# Fitting a minibinder to a glucose-family PTS IIA component

The target, the IIA component of a glucose-subfamily PTS system, presents a site where greasy side chains lie among histidines and acidic residues. A binder has to cover the nonpolar surface while accommodating polar groups that are costly to strip of water.

Target sequence: MNTQDNINEQNQQSVILKAVVDGDIIPIDDVEDAIFSERMIGDGYGIIPKSSIIYSPVEGMISEVAVTKHAYYIELDSGYKILIHIGENTVLLNGEGFSTQVEKGDHITVGEQLGKVDLDFLKEKGYDVTISVIFLFDKSLSLEVDVHPQTDATAMDTIACQVTYQKAEPLN

Starting design, a 72-residue minibinder: MLSKEEFIELLKNSDLHDMLQIAKMMIENGIPLDEIKEIFEKVLKERGEDREYWDFMFEMIDILYEYYEKRR

Computed backbone of the complex, before any changes:
Amino acid sequence: MNTQDNINEQNQQSVILKAVVDGDIIPIDDVEDAIFSERMIGDGYGIIPKSSIIYSPVEGMISEVAVTKHAYYIELDSGYKILIHIGENTVLLNGEGFSTQVEKGDHITVGEQLGKVDLDFLKEKGYDVTISVIFLFDKSLSLEVDVHPQTDATAMDTIACQVTYQKAEPLN
Amino acid sequence: MLSKEEFIELLKNSDLHDMLQIAKMMIENGIPLDEIKEIFEKVLKERGEDREYWDFMFEMIDILYEYYEKRR
Repeated sequence: MNTQDNINEQNQQSVILKAVVDGDIIPIDDVEDAIFSERMIGDGYGIIPKSSIIYSPVEGMISEVAVTKHAYYIELDSGYKILIHIGENTVLLNGEGFSTQVEKGDHITVGEQLGKVDLDFLKEKGYDVTISVIFLFDKSLSLEVDVHPQTDATAMDTIACQVTYQKAEPLN
Repeated sequence: MLSKEEFIELLKNSDLHDMLQIAKMMIENGIPLDEIKEIFEKVLKERGEDREYWDFMFEMIDILYEYYEKRR
């Protein structure tokens, strides 16, 4: 860490991820979905939503929209990806409670609308509504995430975390 | 709850996270690890995914199996 940072600091990049929705920012460790909380596919933050419109925290290309519209993958100019995933097990809702007008291949900017979620519907059906915002791991990537937990965050205003990343040399 | 056929249908169009979520559900439903891998092999072949995606997915299935077996 010290040695790598000293040698490669000019190759280090940073991105601020703001709250994607109004709500309570929590550490990723506190998300119920272990795929996220155990950092199995990436690192980021969780947010317990209080509003229904989900905004993009980054500029990039929509690389995938889940068929059931509960998840969005956004590719940054670097080629790395951000996942915004709404709830846990929400693929089982088969699209009910979700809507969007974005498609794979669309360009998106910070603060543009990704989609909507019907929070009352999900809660009525017994689903966890927590949204996970994940910078995905890549073999060529060194990643560090500093989460700023906060109640009553405001969408696209409150800083939720800072992500520091740089390319690591492949050893394969 | 879900049949093996229903899991296969979900996997055909699922993104990365949802494929792992479905693997988790299959583990929780008591489907043996070898059978889960066999299903994923068939689906990944039909989807035309590359070797890197395959390697990552099967590594993750092993991790998920070890993680969730304690909960059963």

Every structure and outcome here was computed, so the affinities are a model's predictions rather than measurements. Each mutant was made from the working design, the best so far, and compared with it. Changes are always to the binder.

## Helix 4 and the target's Met40 loop

The first mutant changed Met60 to Arg and Ile63 to Met, and predicted affinity rose. Arg60 kept the old contact with the target's Met40 and added a hydrogen bond to its backbone. Met63 settled against the same methionine, which Ile63 had only grazed. Long, flexible side chains may suit this loop, though the credit could not be divided. Both changes entered the working design.

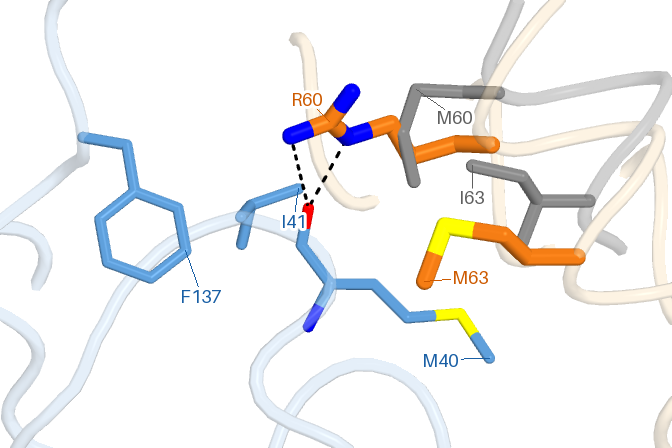
Met60 to Arg and Ile63 to Met beside Met40, Ile41 and Phe137, with old side chains gray, new ones orange and target residues blue. In every panel, a dashed line is a polar contact in that particular model; a bond that most other predictions lack is treated as absent in the text.

## Helix 2 and the margins of the site

Changing His17 to Asp and Met25 to Leu left predicted affinity about level. His17 had hydrogen-bonded to the target's Asp33 and His85 and lain against Ile35, Phe36 and Ile41. Asp17 kept the His85 bond and a backbone bond to Tyr73, but its only nonpolar partner was Leu83. Leu25 held the target's Leu92 and lost Asn89. A new salt bridge from the binder's Lys24 to the target's Asp33 may have offset the losses. Neither change was kept.

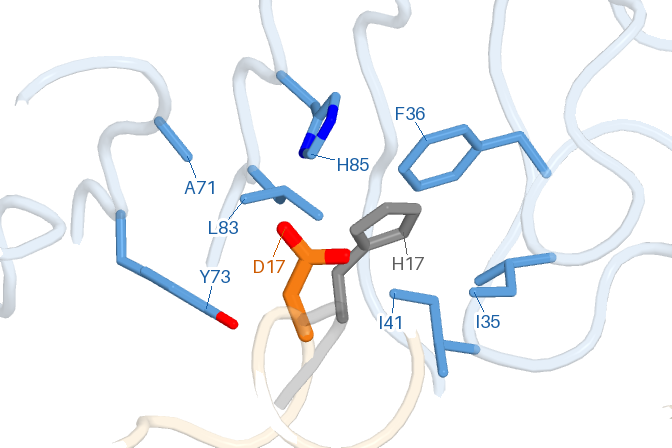
His17 to Asp among the target's Ile35, Phe36, Ile41, Tyr73, Leu83 and His85.

With Leu10 to Met and Glu52 to Val, predicted affinity held steady. Met10 reached the target's Val91, where leucine had merely brushed Leu92, while Val52 gave up a salt bridge to the target's Lys139. Either the effects cancelled or neither mattered much, and the working design stood.

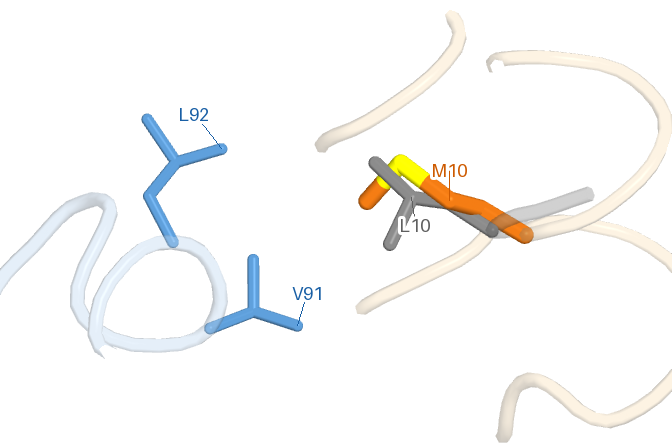
Leu10 to Met near the target's Val91 and Leu92.

Next came Leu16 to Phe and Arg60 to His, for which predicted affinity fell. Leu16 had touched the target's Ile41 and made a backbone hydrogen bond to Tyr73. Phe16 held neither, and the neighbouring binder residue, His17, lost its bonds to the target's Tyr73 and Asp33. Since His60 preserved arginine's contacts with the target's Met40, a disturbance at the start of helix 2 seemed the likelier cause. The mutant was dropped.

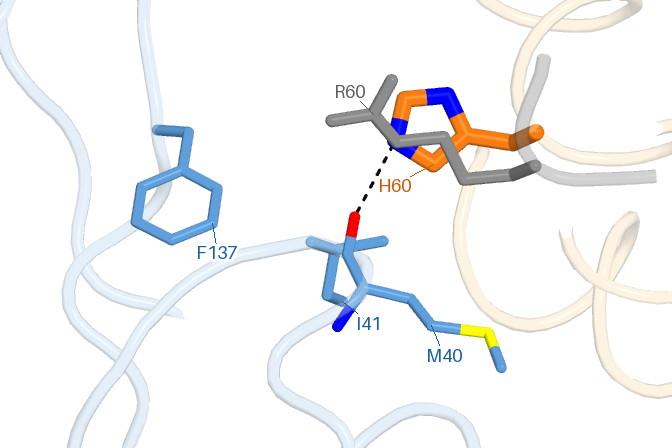
Arg60 to His beside the target's Met40, Ile41 and Phe137.

Asp18 to Ser, paired with Tyr67 to Arg, made little difference to predicted affinity. Ser18 retained a hydrogen bond to the target's His70 but let go of His85 and Val91. Arg67 covered the target's Ala34 and Glu38 as tyrosine had, adding a salt bridge to the glutamate. Exposed ion pairs compete with water and often contribute little. The pair was not adopted.

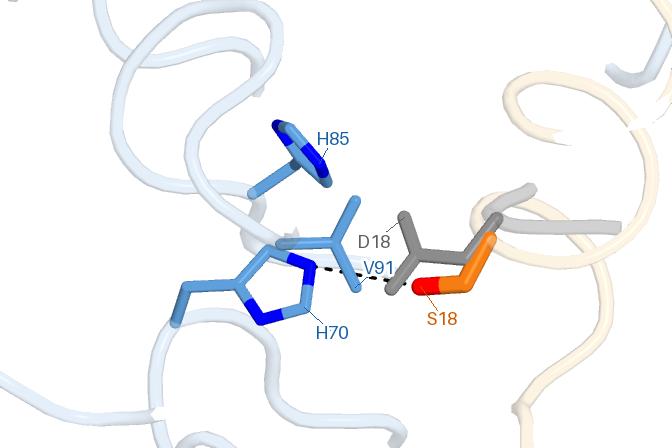
Asp18 to Ser near the target's His70, His85 and Val91.

Predicted affinity fell on changing Asp15 to Leu and Glu52 to Ile. Leu15 removed a like-charge encounter with the target's Glu64 and lay against Glu64, Ala66 and Tyr73, but could not replace aspartate's hydrogen bond to that tyrosine. The binder's His17 also shifted away from the target's Asp33, Ile35 and Phe36. Ile52 lost the Lys139 salt bridge, as valine had with no net penalty, so suspicion fell mainly on position 15. Both changes were discarded.

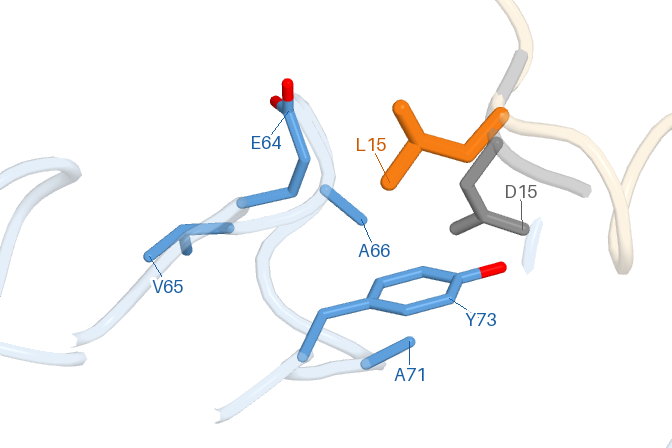
Asp15 to Leu beside the target's Glu64, Ala66 and Tyr73.

A mutant with Gln21 to Glu and Met63 to Phe showed no real movement in predicted affinity. Glu21 kept glutamine's contact and backbone hydrogen bond with the target's Asn89, while bringing a negative charge near Asp33. Phe63 stayed on the target's Met40 and extended to Glu38. The extra coverage brought no net gain, and the working design remained.

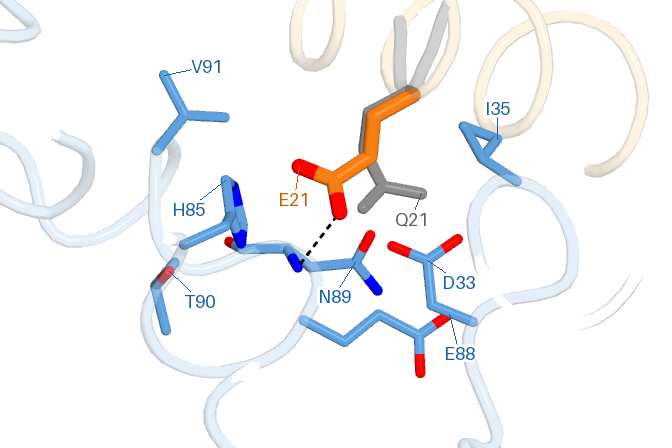
Gln21 to Glu near the target's Asp33, Glu88 and Asn89.

## The hydrophobic floor and its polar rim

When His17 to Val was combined with Gln21 to Glu, predicted affinity rose. Val17 gave up histidine's side-chain hydrogen bonds and nestled against the target's Phe36, Leu83 and His85, keeping the backbone bond to Tyr73. Glu21 moved from the target's Asn89 onto Ile35, close to Asp33, and the binder's Lys24 gained a salt bridge to Asp33 and a hydrogen bond to Asn89.

A compact nonpolar group is probably cheaper than histidine to bury here. Glu21 had brought no gain in the previous pairing, which pointed toward valine without isolating it. Both were carried forward.

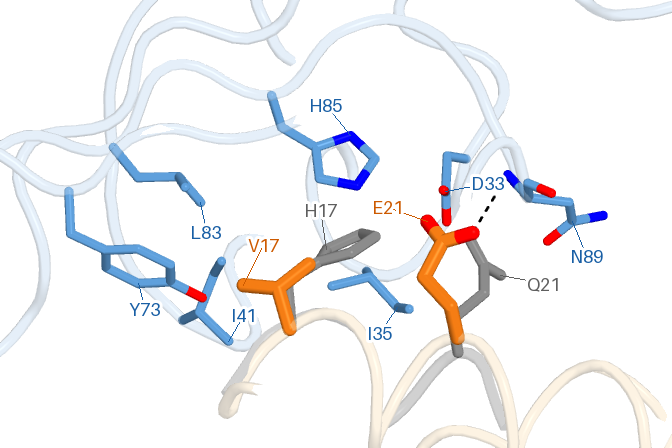
His17 to Val and Gln21 to Glu among the target's Asp33, Ile35, Tyr73, Leu83, His85 and Asn89.

The changes Glu21 to Asp and Met63 to Arg lowered predicted affinity. One carbon shorter, Asp21 lost the target's Ile35 yet stayed near Asp33, plausibly keeping the repulsion without the compensating contact. Arg63 remained on the target's Met40 and added a hydrogen bond to the Glu38 backbone, so its contacts suggested no obvious penalty. Neither was retained.

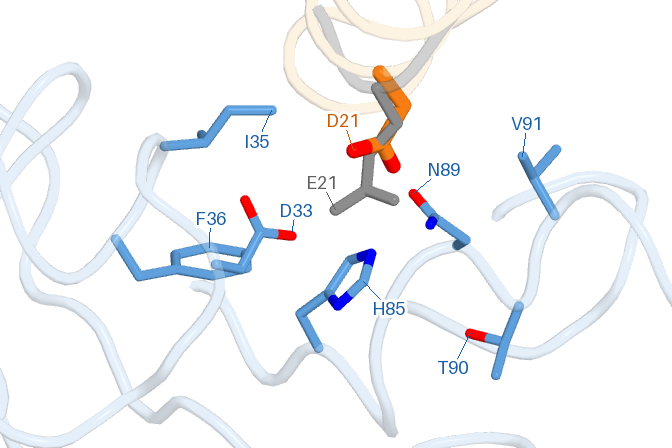
Glu21 to Asp near the target's Asp33, Ile35 and Asn89.

After Leu10 to Ile and Glu52 to Lys, predicted affinity was essentially unchanged. Ile10 skimmed the target's Val91 and Leu92, hardly more than leucine had done. Lys52 lost glutamate's contact with the target's Lys139. Both positions appeared peripheral, and the working design stayed as it was.

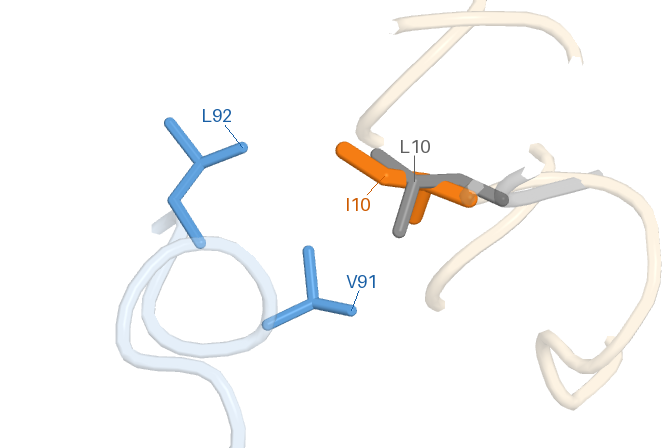
Leu10 to Ile near the target's Val91 and Leu92.

Asn13 to Thr together with Asp18 to Ser raised predicted affinity. Thr13, like asparagine, only brushed the target's Val67, and Ser18 matched aspartate's His70 hydrogen bond and Val91 contact. Nearby, the binder's Asp15 met the target's Ala66 and drew away from Glu64, while Val17 gained the target's Ile41.

A small neutral residue may have let this stretch seat better. However, Ser18 had given no gain alongside Arg67 in an earlier background, so context or Thr13 could have mattered. Both changes joined the working design.

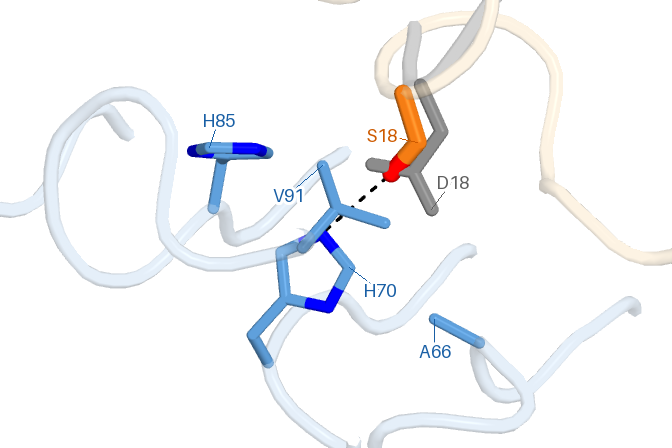
Asp18 to Ser beside the target's Ala66, His70, His85 and Val91.

For Ser18 to Ala with Lys24 to Gln, predicted affinity stayed about the same. Ala18 kept the target's Val91 but could not hydrogen-bond to His70. Gln24 traded salt bridges with the target's Asp33 and Glu88, and the Asn89 bond, for an Asp33 hydrogen bond and contact with Ile35. These polar links seemed replaceable, although the mutant was not taken up.

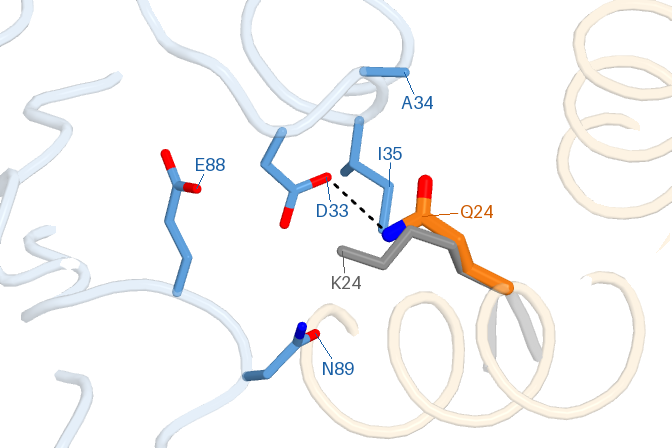
Lys24 to Gln near the target's Asp33, Ile35, Glu88 and Asn89.

Changing Leu20 to Val and Glu21 to Lys brought a fall in predicted affinity. Val20 still touched the target's Ile35. Lys21 formed salt bridges with the target's Asp33 and Glu88 and reached Phe36 and His85, while the binder's Val17 lost His85 and Lys24 lost Asn89. Lysine may have intruded on the floor, or the shorter valine may have covered it less well. The working design was left alone.

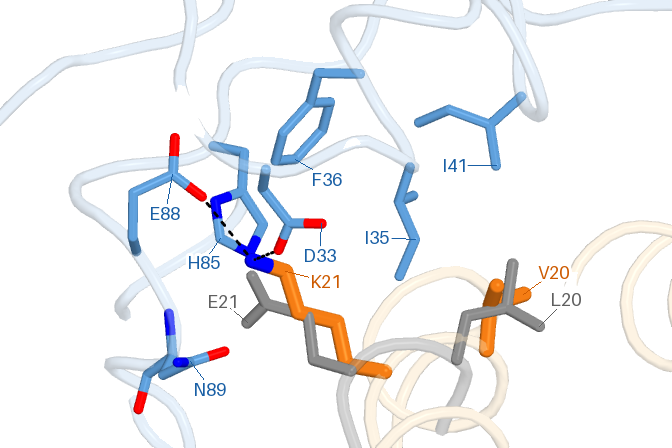
Glu21 to Lys and Leu20 to Val among the target's Asp33, Ile35, Phe36, His85 and Glu88.

## The flanking helices and the central patch

Predicted affinity scarcely moved with Leu10 to Phe and Phe56 to Ala. Phe10 spread over the target's Val91, Leu92 and Asn94, far beyond leucine's light touch, while Ala56 surrendered contact with the target's Ile41. A gain on one flank may have balanced a loss on the other. Neither change was carried on.

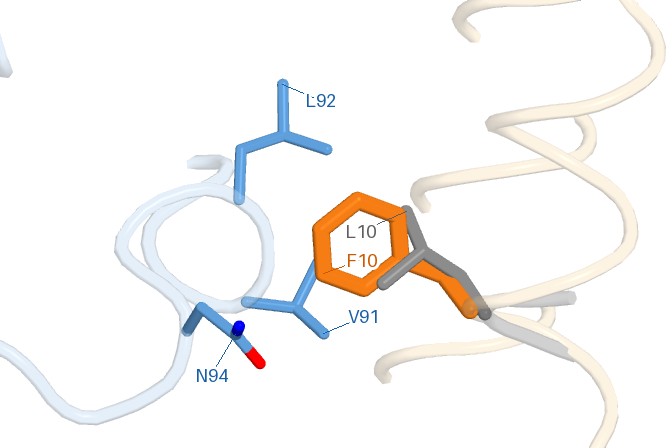
Leu10 to Phe beside the target's Val91, Leu92 and Asn94.

Arg60 to Val and Tyr67 to His likewise left predicted affinity flat. Val60 lost the hydrogen bond to the target's Met40 backbone but touched both Met40 and Ile41. His67 kept tyrosine's partners on the target, Ala34 and Glu38, and added Met40. Nonpolar coverage could apparently stand in for arginine's bond, but the working design was unchanged.

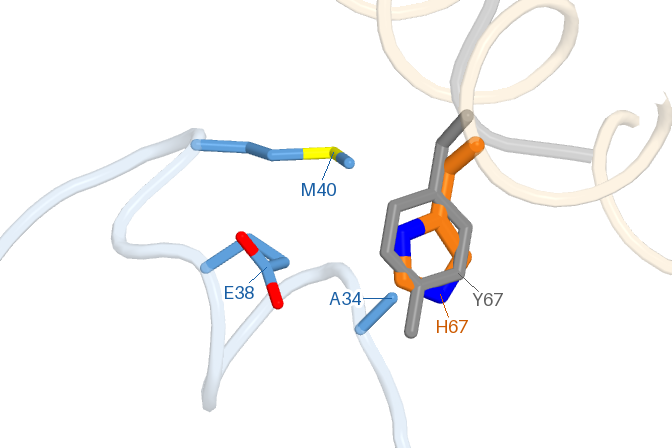
Tyr67 to His beside the target's Ala34, Glu38 and Met40.

With Val17 to Ile and Ser18 to Asp, predicted affinity fell. The larger Ile17 gained the target's Ile35 and Tyr73 but lost Ile41. Asp18 kept serine's contacts with the target's His70 and Val91, while the binder's Asp15 left Ala66. This undid shifts seen when serine arrived, consistent with a preference for small, neutral residues here, though either change could have been responsible. Both were set aside.

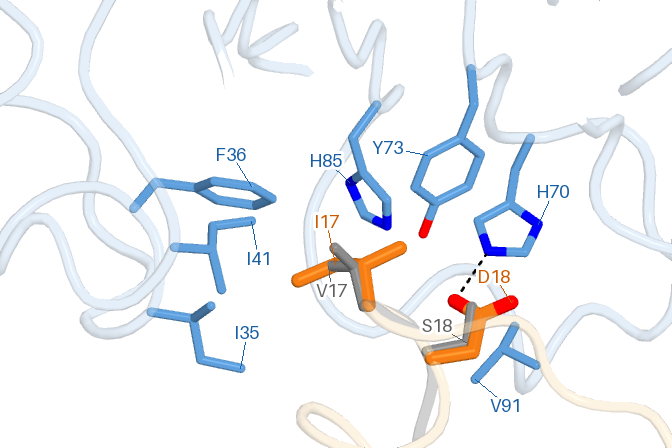
Val17 to Ile and Ser18 to Asp among the target's Ile35, Phe36, Ile41, His70, Tyr73, His85 and Val91.

The pairing of Leu16 to Tyr and Leu64 to Ile had no clear effect on predicted affinity. Tyr16, like leucine in this background, only grazed the target's Ile41 and Tyr73, and Ile64 preserved contact with Ile35 and Met40. A few neighbouring contacts loosened without evident cost, and the changes were not kept.

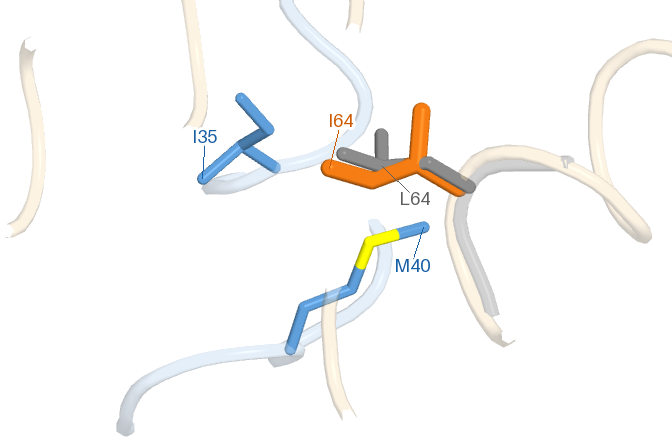
Leu64 to Ile against the target's Ile35 and Met40.

## The whole interface

The best design overall carried Asn13 to Thr, His17 to Val, Asp18 to Ser, Gln21 to Glu, Met60 to Arg and Ile63 to Met. Its predicted affinity was far above that of the start, and its interface was modelled with confidence.

Final sequence: MLSKEEFIELLKTSDLVSMLEIAKMMIENGIPLDEIKEIFEKVLKERGEDREYWDFMFERIDMLYEYYEKRR

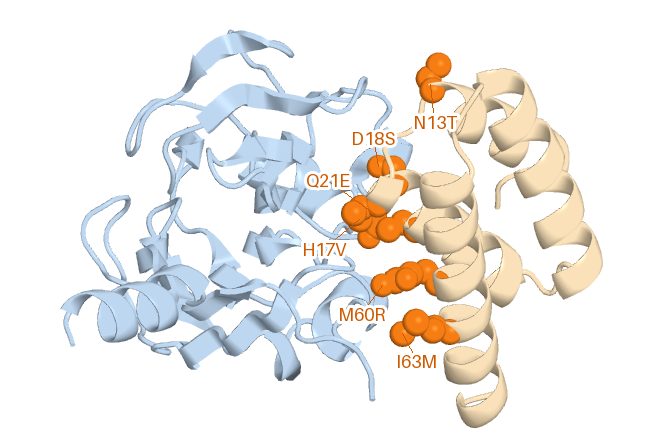
The final complex, with the target pale blue, the binder pale orange and side chains that differ from the start as orange spheres.

Because changes came in pairs, the preferences that follow are inferences. At the centre, the predictions favored a compact nonpolar residue at binder position 17, filling the target's Phe36, Ile41, Leu83 and His85 patch while its backbone bonded to Tyr73. Beside it, they favored a small neutral residue at 18 and a hydrogen-bonding partner for Tyr73 at 15.

The binder's Leu20 and Glu21 covered the target's Ile35, and a long polar residue at 24, lysine or glutamine, suited the acidic rim. On helix 4, positions 60, 63 and 64 called for side chains with enough nonpolar surface to enclose the target's Met40. Positions 10, 52 and 67 were comparatively permissive.

The predictions argued against leucine at 15, phenylalanine at 16, isoleucine at 17 with aspartate at 18, and aspartate or lysine at 21, each in the pairing tried. Extra salt bridges were no reliable route to higher predicted affinity, which seemed to depend more on seating helix 2 snugly on the target's hydrophobic floor.